The starting design is a 116-residue nanobody that finds no convincing pose on its target, a phage tail protein from Yersiniaceae. Every structure and binding outcome here comes from computation rather than experiment.

Target sequence: MRKLITAMEPQRDECGFWTHPDYFEPADGREYSYPGEFAAWLDANRVTGLLQWMENDVTDEQLEALEAGDGDISKWIPTPPAGEGWFIGSIHDTEDGPVCYWLRPVEGEPTALADLISRCHVEALKIELLRLHRECTKVAHAYFCACDLGEERVAAGEMYQQIRLATRRGGY

Starting design: EVQLVESGGGLVQPGRSLTLSCAASGFTSDINFDGWYRQAPGKQRELVAAIFLRVTNSADSVKGRFTISRDNAKNSIYLQMNSLRPEDTALYYCAAYKSDIPGDYWGQGTQVTVSS

Backbone model:
């Protein structure tokens, strides 16, 4: 049973950053998220989200002061979005500047969004893997056919057979 | 200014078509488009169409009617919506991500209303 994210007072560090301990993490220990993973996480946690850029929440004078602070955004107090029930999920840096990600509870039961997204990702990866396998097989065959008789041709033939016979039988 | 901007929504009659656009601008590096989502009043946000590794998929509820596409030169994605139905009425969002940064980027949404 997954722990649901709920409102918590941010414990911003000395530079002003903070991420809720139950905030989104990519599944299965991956360094990268797949398309739709975050949306599935929102659905599973019964929240909606709103991304707020610091540069859009402060005056030009405030922005200049914050940028001069060498990564210290502790003086930025993100403005809550309109409406009731918003709480902070994360205050973090990006290549495009600091953001605050706001969350708000929604009513209703979780949908099957996570399962649908996972099936779409598996299907897309399977199709792409088959396409790449066919291309690699064509290249290996062409190389083998171009080799003169000898040690190089034997090695090319072994490589071609390894690539051609590679399958997803045990792993799919 | 860093932003995702959806456009192309509007009021249309059932059976008509619309094309939605989402353009990314102001980002320091390339952003990866996730796809299109929609949310009707009182309902949860749902996936409409996704694009991943040159492969596109659409939700079963819109399969055969909606098609996602990408134009890398314009840093944009599109949603072609054909044979629109009243149940397609919703606020449509595009989503994007950077694979090493938690959290998706969302646009403000563009409203699509299908009514007589």
């Amino acid at each position: 049973m997954r722990k649901l994210i709920t409102a918590m007072e941010p414990q911003r560090d000395e530079c002003g950053f903070w991420t809720h301990p139950d905030y989104f993490e990519p599944a299965d220990g991956r360094e990268y998220s797949y398309p739709g993973e975050f949306a599935a996480w929102l659905d599973a946690n019964r929240v909606t989200g709103l991304l707020q850029w610091m540069e859009n929440d402060v005056t030009d004078e405030q922005l200049e002061a914050l940028e001069a602070g060498d990564g210290d955004i502790s003086k930025w107090i993100p403005t809550p979005p309109a409406g009731e029930g918003w709480f902070i999920g994360s205050i973090h840096d990006t290549e495009d500047g600091p953001v605050c990600y706001w969350l708000r509870p929604v009513e209703g039961e979780p949908t099957a969004l996570a399962d649908l997204i996972s099936r779409c990702h598996v299907e897309a990866l399977k199709i792409e893997l088959l396409r790449l396998h066919r291309e690699c097989t064509k290249v290996a065959h062409a190389y083998f056919c171009a080799c003169d008789l000898g040690e190089e041709r034997v090695a090319a033939g072994e490589m071609y057979q390894q690539i051609r016979l590679a399958t997803r039988r045990g792993g799919y | 200014e860093v932003q995702l901007v959806e456009s192309g929504g509007g009021l249309v009659q059932p059976g008509r078509s619309l094309t939605l656009s989402c353009a990314a601008s102001g980002f320091t590096s390339d952003i990866n488009f996730d796809g299109w989502y929609r949310q009707a009043p009182g309902k949860q946000r749902e996936l409409v169409a996704a694009i991943f590794l040159r492969v596109t998929n659409s939700a079963d509820s819109v399969k055969g009617r909606f098609t996602i596409s990408r134009d890398n030169a314009k840093n944009s994605i599109y949603l072609q919506m054909n044979s629109l139905r009243p149940e397609d009425t919703a606020l449509y969002y595009c989503a994007a991500y950077k694979s090493d940064i938690p959290g998706d980027y969302w646009g403000q949404g563009t409203q699509v209303t299908v009514s007589s």

Residues are numbered sequentially along each chain, not by an antibody scheme. All mutations are in the binder, and each step modifies the working design, the best one so far.

## Step 1: F33Y+F52I+D104L

The mutations fall in the binding loops CDR1, CDR2 and CDR3, respectively, where no starting contacts can be assigned. Relative to the start, predicted binding improves, and all three are kept.

I52 lies against target P35, I117, C120, H121 and A124. L104 meets target F38, A39 and L42, and its backbone hydrogen-bonds to target Y101. Y33 has no stable partner. Leucine probably suits its nonpolar patch better than aspartate, though no mutation is tested alone.

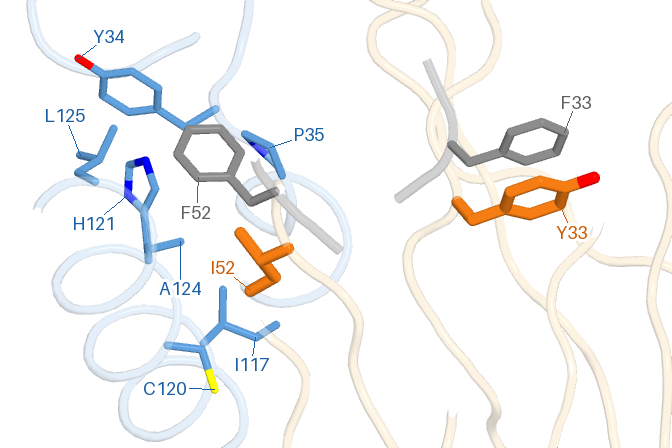
F52I and F33Y near target P35, I117 and C120, with old side chains gray, new ones orange and target residues blue. The close-ups each come from a single predicted structure, whose polar contacts are dashed; the text follows the consensus of the predictions, so the two can differ.

## Step 2: D100R+I101L+G103A

In CDR3, D100 hydrogen-bonds to the target E95 backbone, I101 rests on target L51, W53 and T94, and G103 grazes target Y23, F38 and Y101. The mutations are expected to weaken binding and are dropped. No reliable pose remains to explain why, even though arginine removes a like-charge pairing with E95.

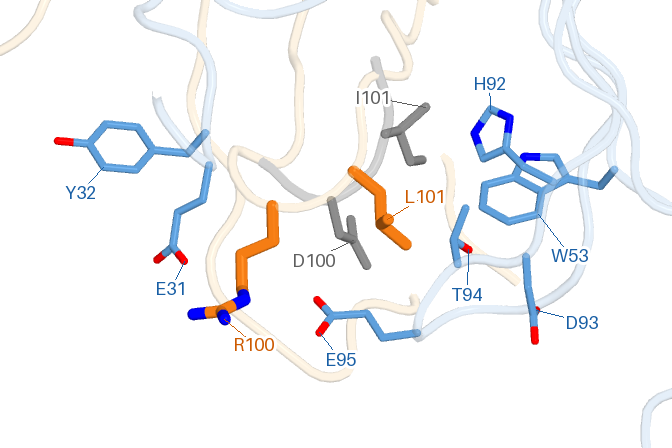
D100R and I101L near target W53, T94 and E95.

## Step 3: Y97Q+S99P

In CDR3, Y97 touches target P35 and S99 touches target Y32. The change is computed to destabilize binding and is discarded. The pose becomes uncertain, perhaps because an aromatic contact goes or proline constrains the loop.

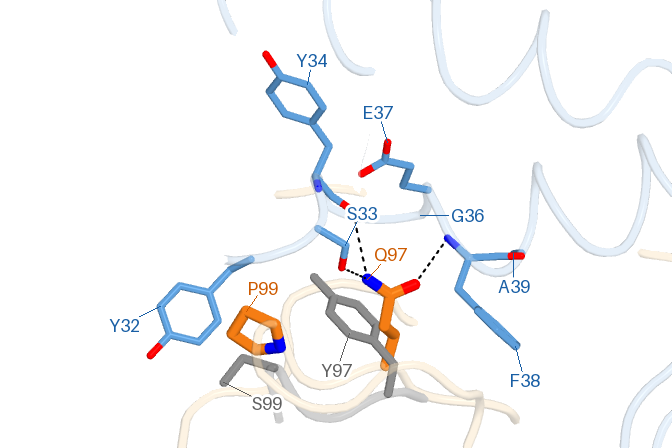
Y97Q and S99P beside target Y32, S33 and G36.

## Step 4: L53W+Y97E+Y105M

L53 in CDR2 contacts target A124 and L125, while CDR3's Y97 and Y105 contact target P35 and L51, respectively. The predicted effect on binding is positive, and this becomes the working design.

Binder W53 spans target Y34, P35 and A124, and M105 stays on target L51. E97 hydrogen-bonds to target S33 and the G36 backbone. A broader ring and new polar bonds may both contribute.

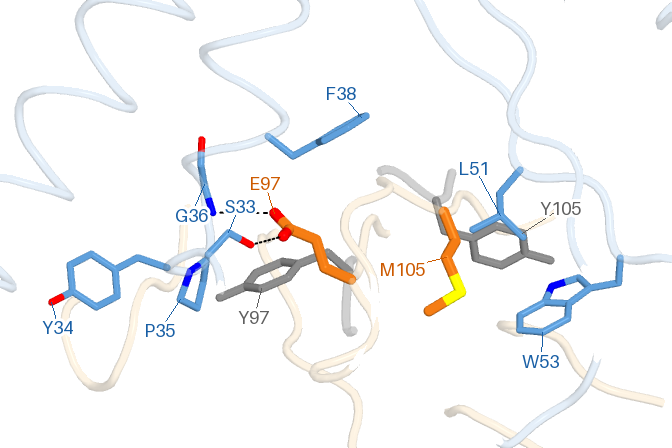
Y97E and Y105M with target S33, G36 and L51.

## Step 5: F27N+I101Y+P102N

F27 in CDR1 lies on target W53 and D96. In CDR3, I101 meets target H92 and T94, and P102 meets target F24 and F38. Modelled binding improves, and the mutations carry forward.

N27 hydrogen-bonds to target E95 and D96. Binder Y101 covers target L51, W53 and T94 and bonds to D96, while the backbones of Y101 and N102 bond to target H92 and Y23, respectively. Hydrogen-bond donors plausibly suit the acidic target loop.

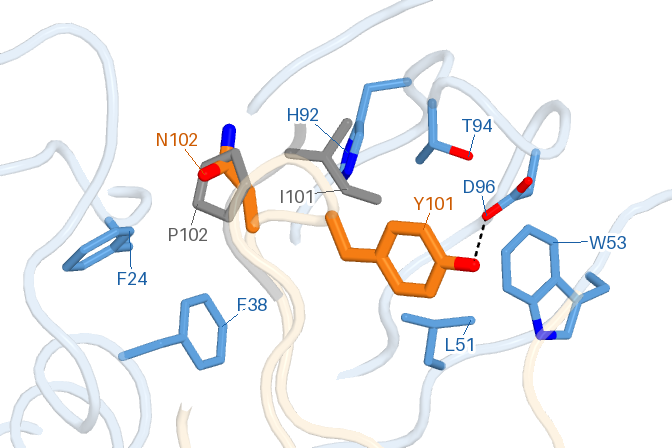
I101Y and P102N among target F24, W53, H92 and D96.

## Step 6: A59F+N102V+M105W

A59 in CDR2 skims target L116, M105 skims target L51, and the N102 backbone bonds to target Y23. The prediction is that binding weakens, so the working design stands.

F59 and W105 sit more fully on those leucines, and V102 keeps the backbone bond. However, binder Y33 and L47 lose target I117 and L116, suggesting that added bulk shifts the fit.

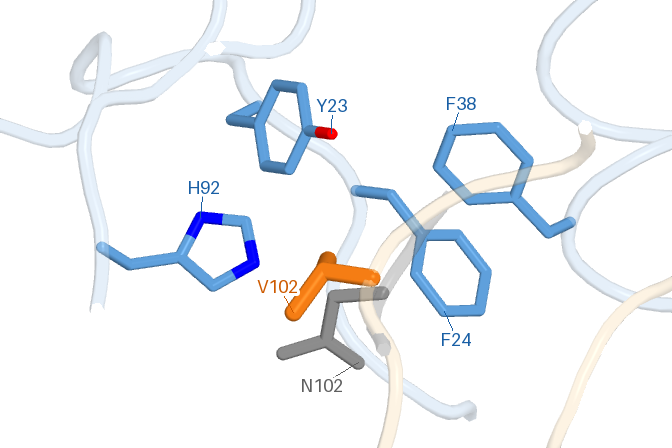
N102V beside target Y23, F24 and F38.

## Step 7: D100K+N102P+G103A

D100 bonds to the target E95 backbone, N102 bonds to target Y23, and G103 makes only glancing contacts. The computed verdict is destabilizing for binding, and the set is rejected.

P102 gains target F24 and F38, and A103 gains target L51 and Y101, but K100 hardly reaches E95. The extra packing apparently fails to repay the lost hydrogen bonds.

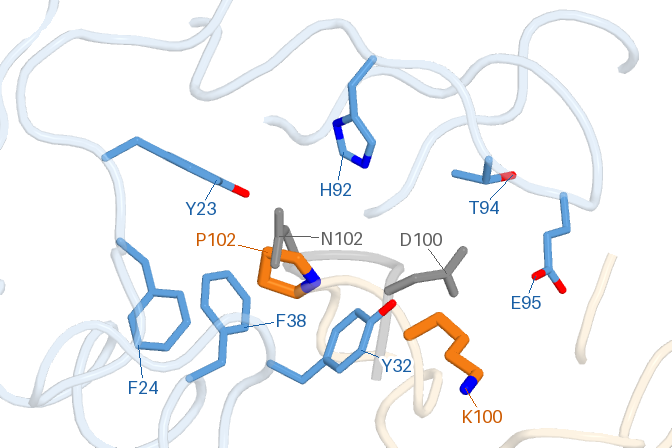
N102P and D100K near target Y23, F24 and E95.

## Step 8: A59V+E97L+N102V

E97 now hydrogen-bonds to the backbone of target G36, F38 and A39. A59 brushes target L116, and N102 bonds to target Y23. The modelled effect on binding is strongly negative, and nothing is kept.

V102 retains its bond, V59 has no lasting contact, and L97 merely grazes G36 and F38. The likeliest cost is the lost carboxylate, which suits the exposed backbone NH groups at the start of a target helix.

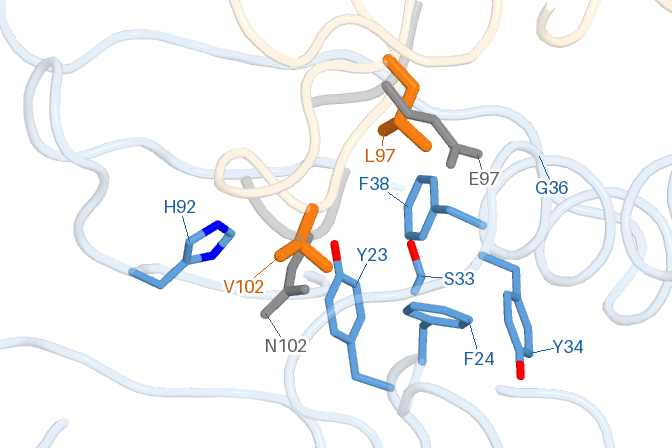
E97L and N102V with target Y23, G36 and F38.

## Step 9: Y101H+G103D

Binder Y101 covers target L51, W53, T94 and D96, while G103 lightly touches target Y23, F38 and Y101. Predicted binding stays about the same, and the working design is retained.

H101 keeps only target T94 and the backbone bond to H92. D103 contacts target L51 and Y101 and hydrogen-bonds to H92, possibly offsetting the smaller ring.

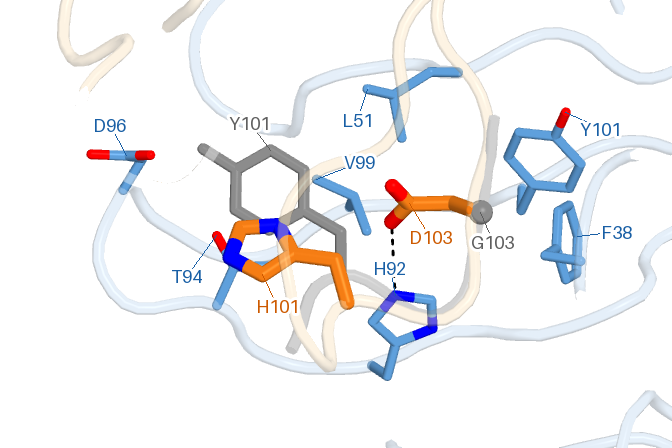
Y101H and G103D near target L51, H92 and T94.

## Step 10: N27F+Y101L

Binder N27 and Y101 both hydrogen-bond to target D96, and N27 also to E95. The pair is expected to leave binding essentially unchanged and is not adopted.

F27 scarcely meets D96, while L101 keeps target L51, W53 and the backbone bond to H92. The side-chain bonds to the acidic loop therefore seem dispensable.

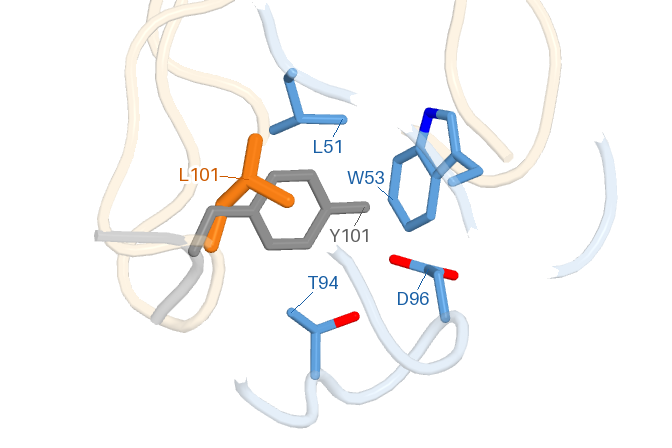
Y101L against target L51, W53, T94 and D96.

## Step 11: I52L+G103R

I52 nestles among target P35, I117 and C120, and G103 sits loosely by target Y23, F38 and Y101. The change is computed to be strongly destabilizing for binding and is dropped.

L52 trades I117 for target H121, and R103 meets target L51. Binder E97 loses its bonds to target F38 and A39, so arginine may displace CDR3, although I52L could share the blame.

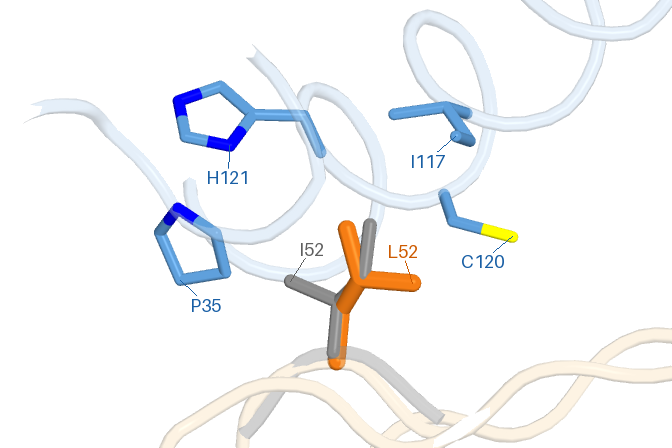
I52L among target P35, I117, C120 and H121.

## Step 12: S58G+A59S+S99T

S58 and A59 in CDR2 brush target L116, and S99 brushes target Y32 and S33. The predicted effect on binding is roughly neutral, and the working design stays.

T99 settles on Y32, G58 still skims L116, and S59 has no regular partner. These small exchanges appear to be peripheral.

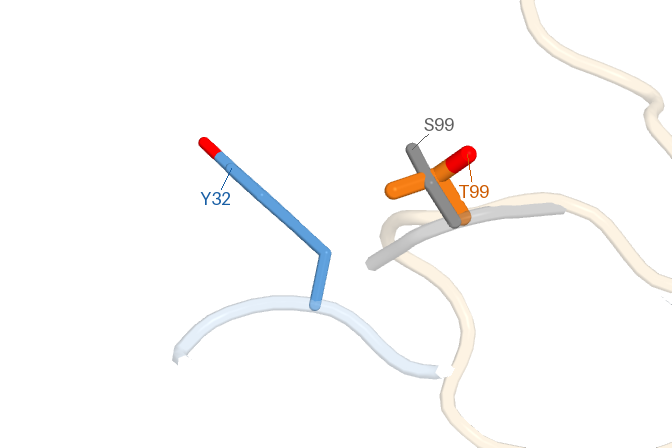
S99T beside target Y32.

## Step 13: I52S+Y101V+G103A

I52 contacts target P35, I117 and C120, binder Y101 covers the patch around target W53, and G103 grazes target Y101. Modelled binding deteriorates, and the mutations are discarded.

S52 exchanges its packing for a hydrogen bond to target H121, V101 no longer reaches W53 or D96, and A103 rests on target Y101. Reduced nonpolar burial is a plausible cause.

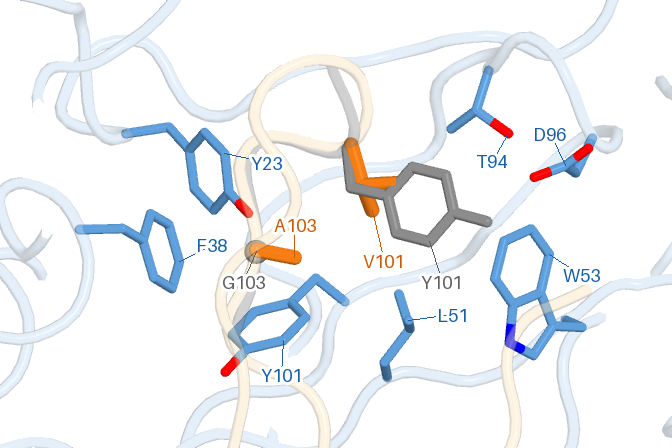
Y101V and G103A near target L51, W53 and Y101.

## Step 14: D30S+E97N+Y101D

D30 in CDR1 lies near the like-charged target E95, E97 holds the target backbone around F38, and binder Y101 covers target L51 and W53. The set is expected to weaken binding and is left behind.

S30 makes no consistent contact, N97 only skims target S33 and F38, and D101 keeps just the backbone bond to target H92. These losses probably outweigh any relief of repulsion.

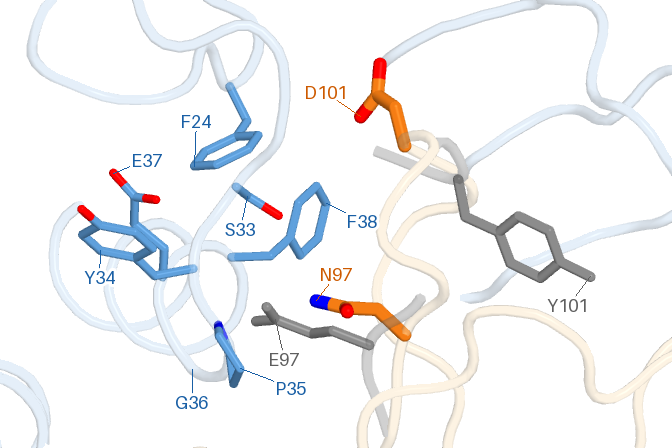
Y101D and E97N with target S33, G36 and F38.

## Step 15: D30E+E97R+L104F

D30 neighbors target E95, E97 bonds to the start of the target helix, and L104 lies on its F38, A39 and L42. The computed verdict is severely destabilizing for binding, and the variant is rejected.

No dependable pose survives. Arginine is presumably a poor partner for backbone NH groups, and phenylalanine may crowd the leucine site.

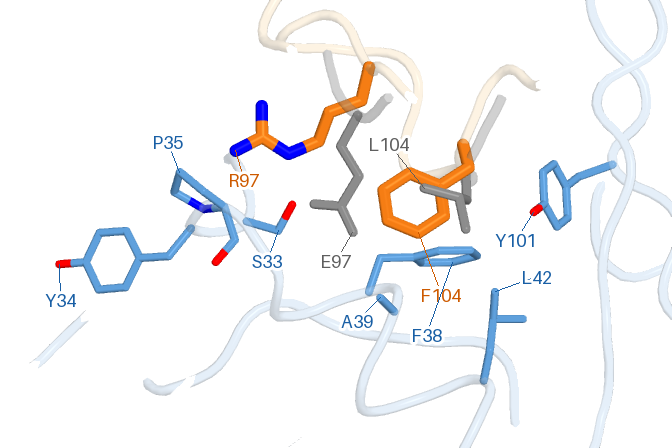
E97R and L104F near target F38, A39 and L42.

## Step 16: N32G+Y101L+N102P

N32 in CDR1 rests on target P35, while the backbones of binder Y101 and N102 bond to target H92 and Y23. The predicted effect on binding is negative, so none is kept.

G32 hardly touches P35, L101 meets target W53 and T94, and P102 meets target F24 and F38. Both backbone bonds vanish. Since Y101L is tolerated in step 10, suspicion falls on N32G or on proline, which lacks a backbone NH.

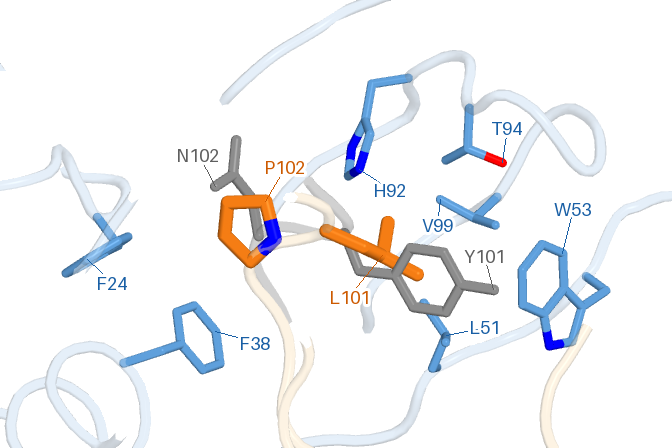
Y101L and N102P among target F24, F38, W53 and T94.

## Step 17: E97M+D100N+G103L

E97 bonds to the backbone of target G36, F38 and A39, D100 bonds to that of target E95, and G103 grazes nearby target aromatics. Predicted binding deteriorates sharply, and the working design stands.

The binder cannot be placed with confidence. Losing the carboxylate at 97 while adding bulk at 103 is a likely reason.

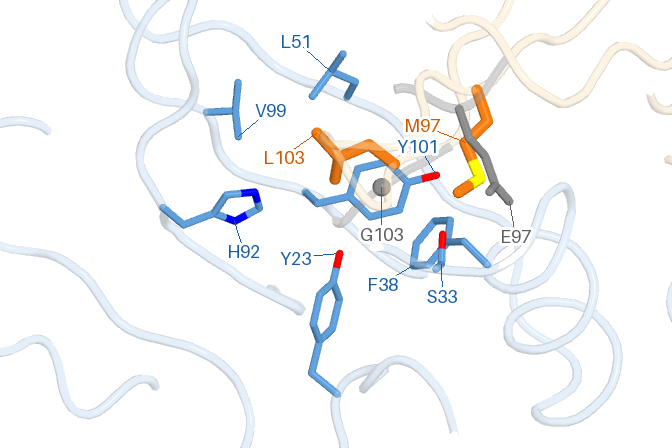
E97M and G103L near target S33, F38 and L51.

## Step 18: N57G+S58Y

In CDR2, N57 contacts target L116 and C120, and S58 brushes L116. The pair is expected to strengthen binding and is adopted.

G57 only skims L116, and Y58 has no stable target partner. Binder D100 gains target T94, while binder Y33 loses target P35, G36 and A39. These contacts do not explain the gain.

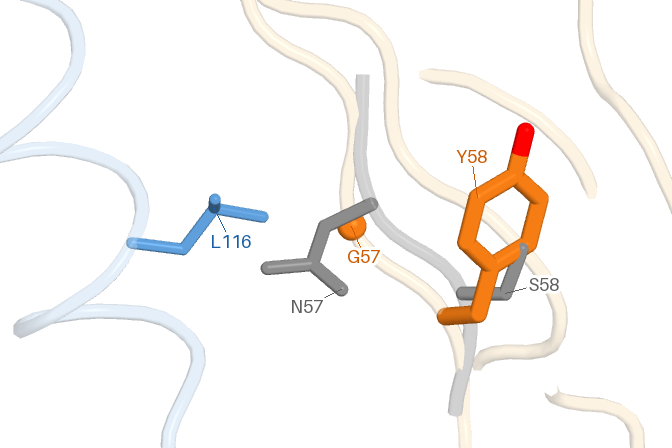
N57G and S58Y near target L116, with the old binder laid onto the new pose.

## The final design

The best design overall combines steps 1, 4, 5 and 18. Its predicted binding is far better than that of the start, with moderate confidence in the interface.

Final design: EVQLVESGGGLVQPGRSLTLSCAASGNTSDINYDGWYRQAPGKQRELVAAIIWRVTGYADSVKGRFTISRDNAKNSIYLQMNSLRPEDTALYYCAAEKSDYNGLMWGQGTQVTVSS

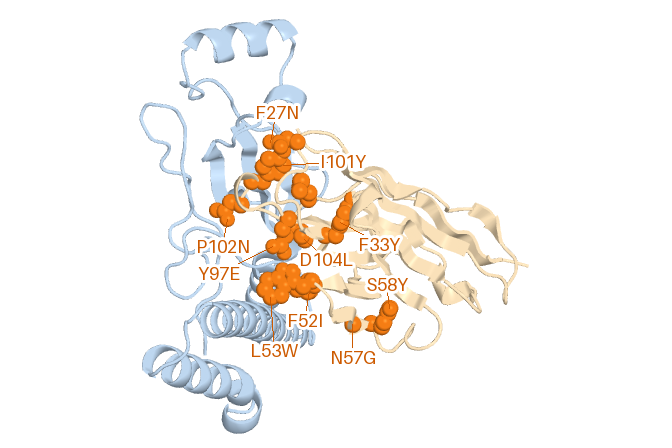
The whole final complex, with the target pale blue, the binder pale orange and side chains that differ from the start as orange spheres.

## What the target wants from a binder

The predictions favor an interface led by CDR3. Binder position 97 is best served by glutamate, which bonds to the backbone of target G36, F38 and A39; every variant replacing it fares worse, though always alongside other mutations. Leucine at 104 suits target F38 and L42. Position 101 favors a sizeable side chain such as tyrosine over target L51 and W53, with leucine or histidine tolerated in some combinations. Asparagine at 102 keeps a backbone bond to target Y23, and aspartate at 100 is favored despite neighboring target E95.

In CDR2, the predictions favor hydrophobic I52 and W53, bridging target P35 and the helix around C120. G57 with Y58 also helps, for unclear reasons.

Choices to avoid, all judged from combined mutations, are a basic residue at 100, proline or valine at 102, arginine or leucine at 103, and serine or leucine at 52. Extra packing generally does not compensate, in these models, for disturbing the hydrogen bonds that tie CDR3 to the target through either chain's backbone.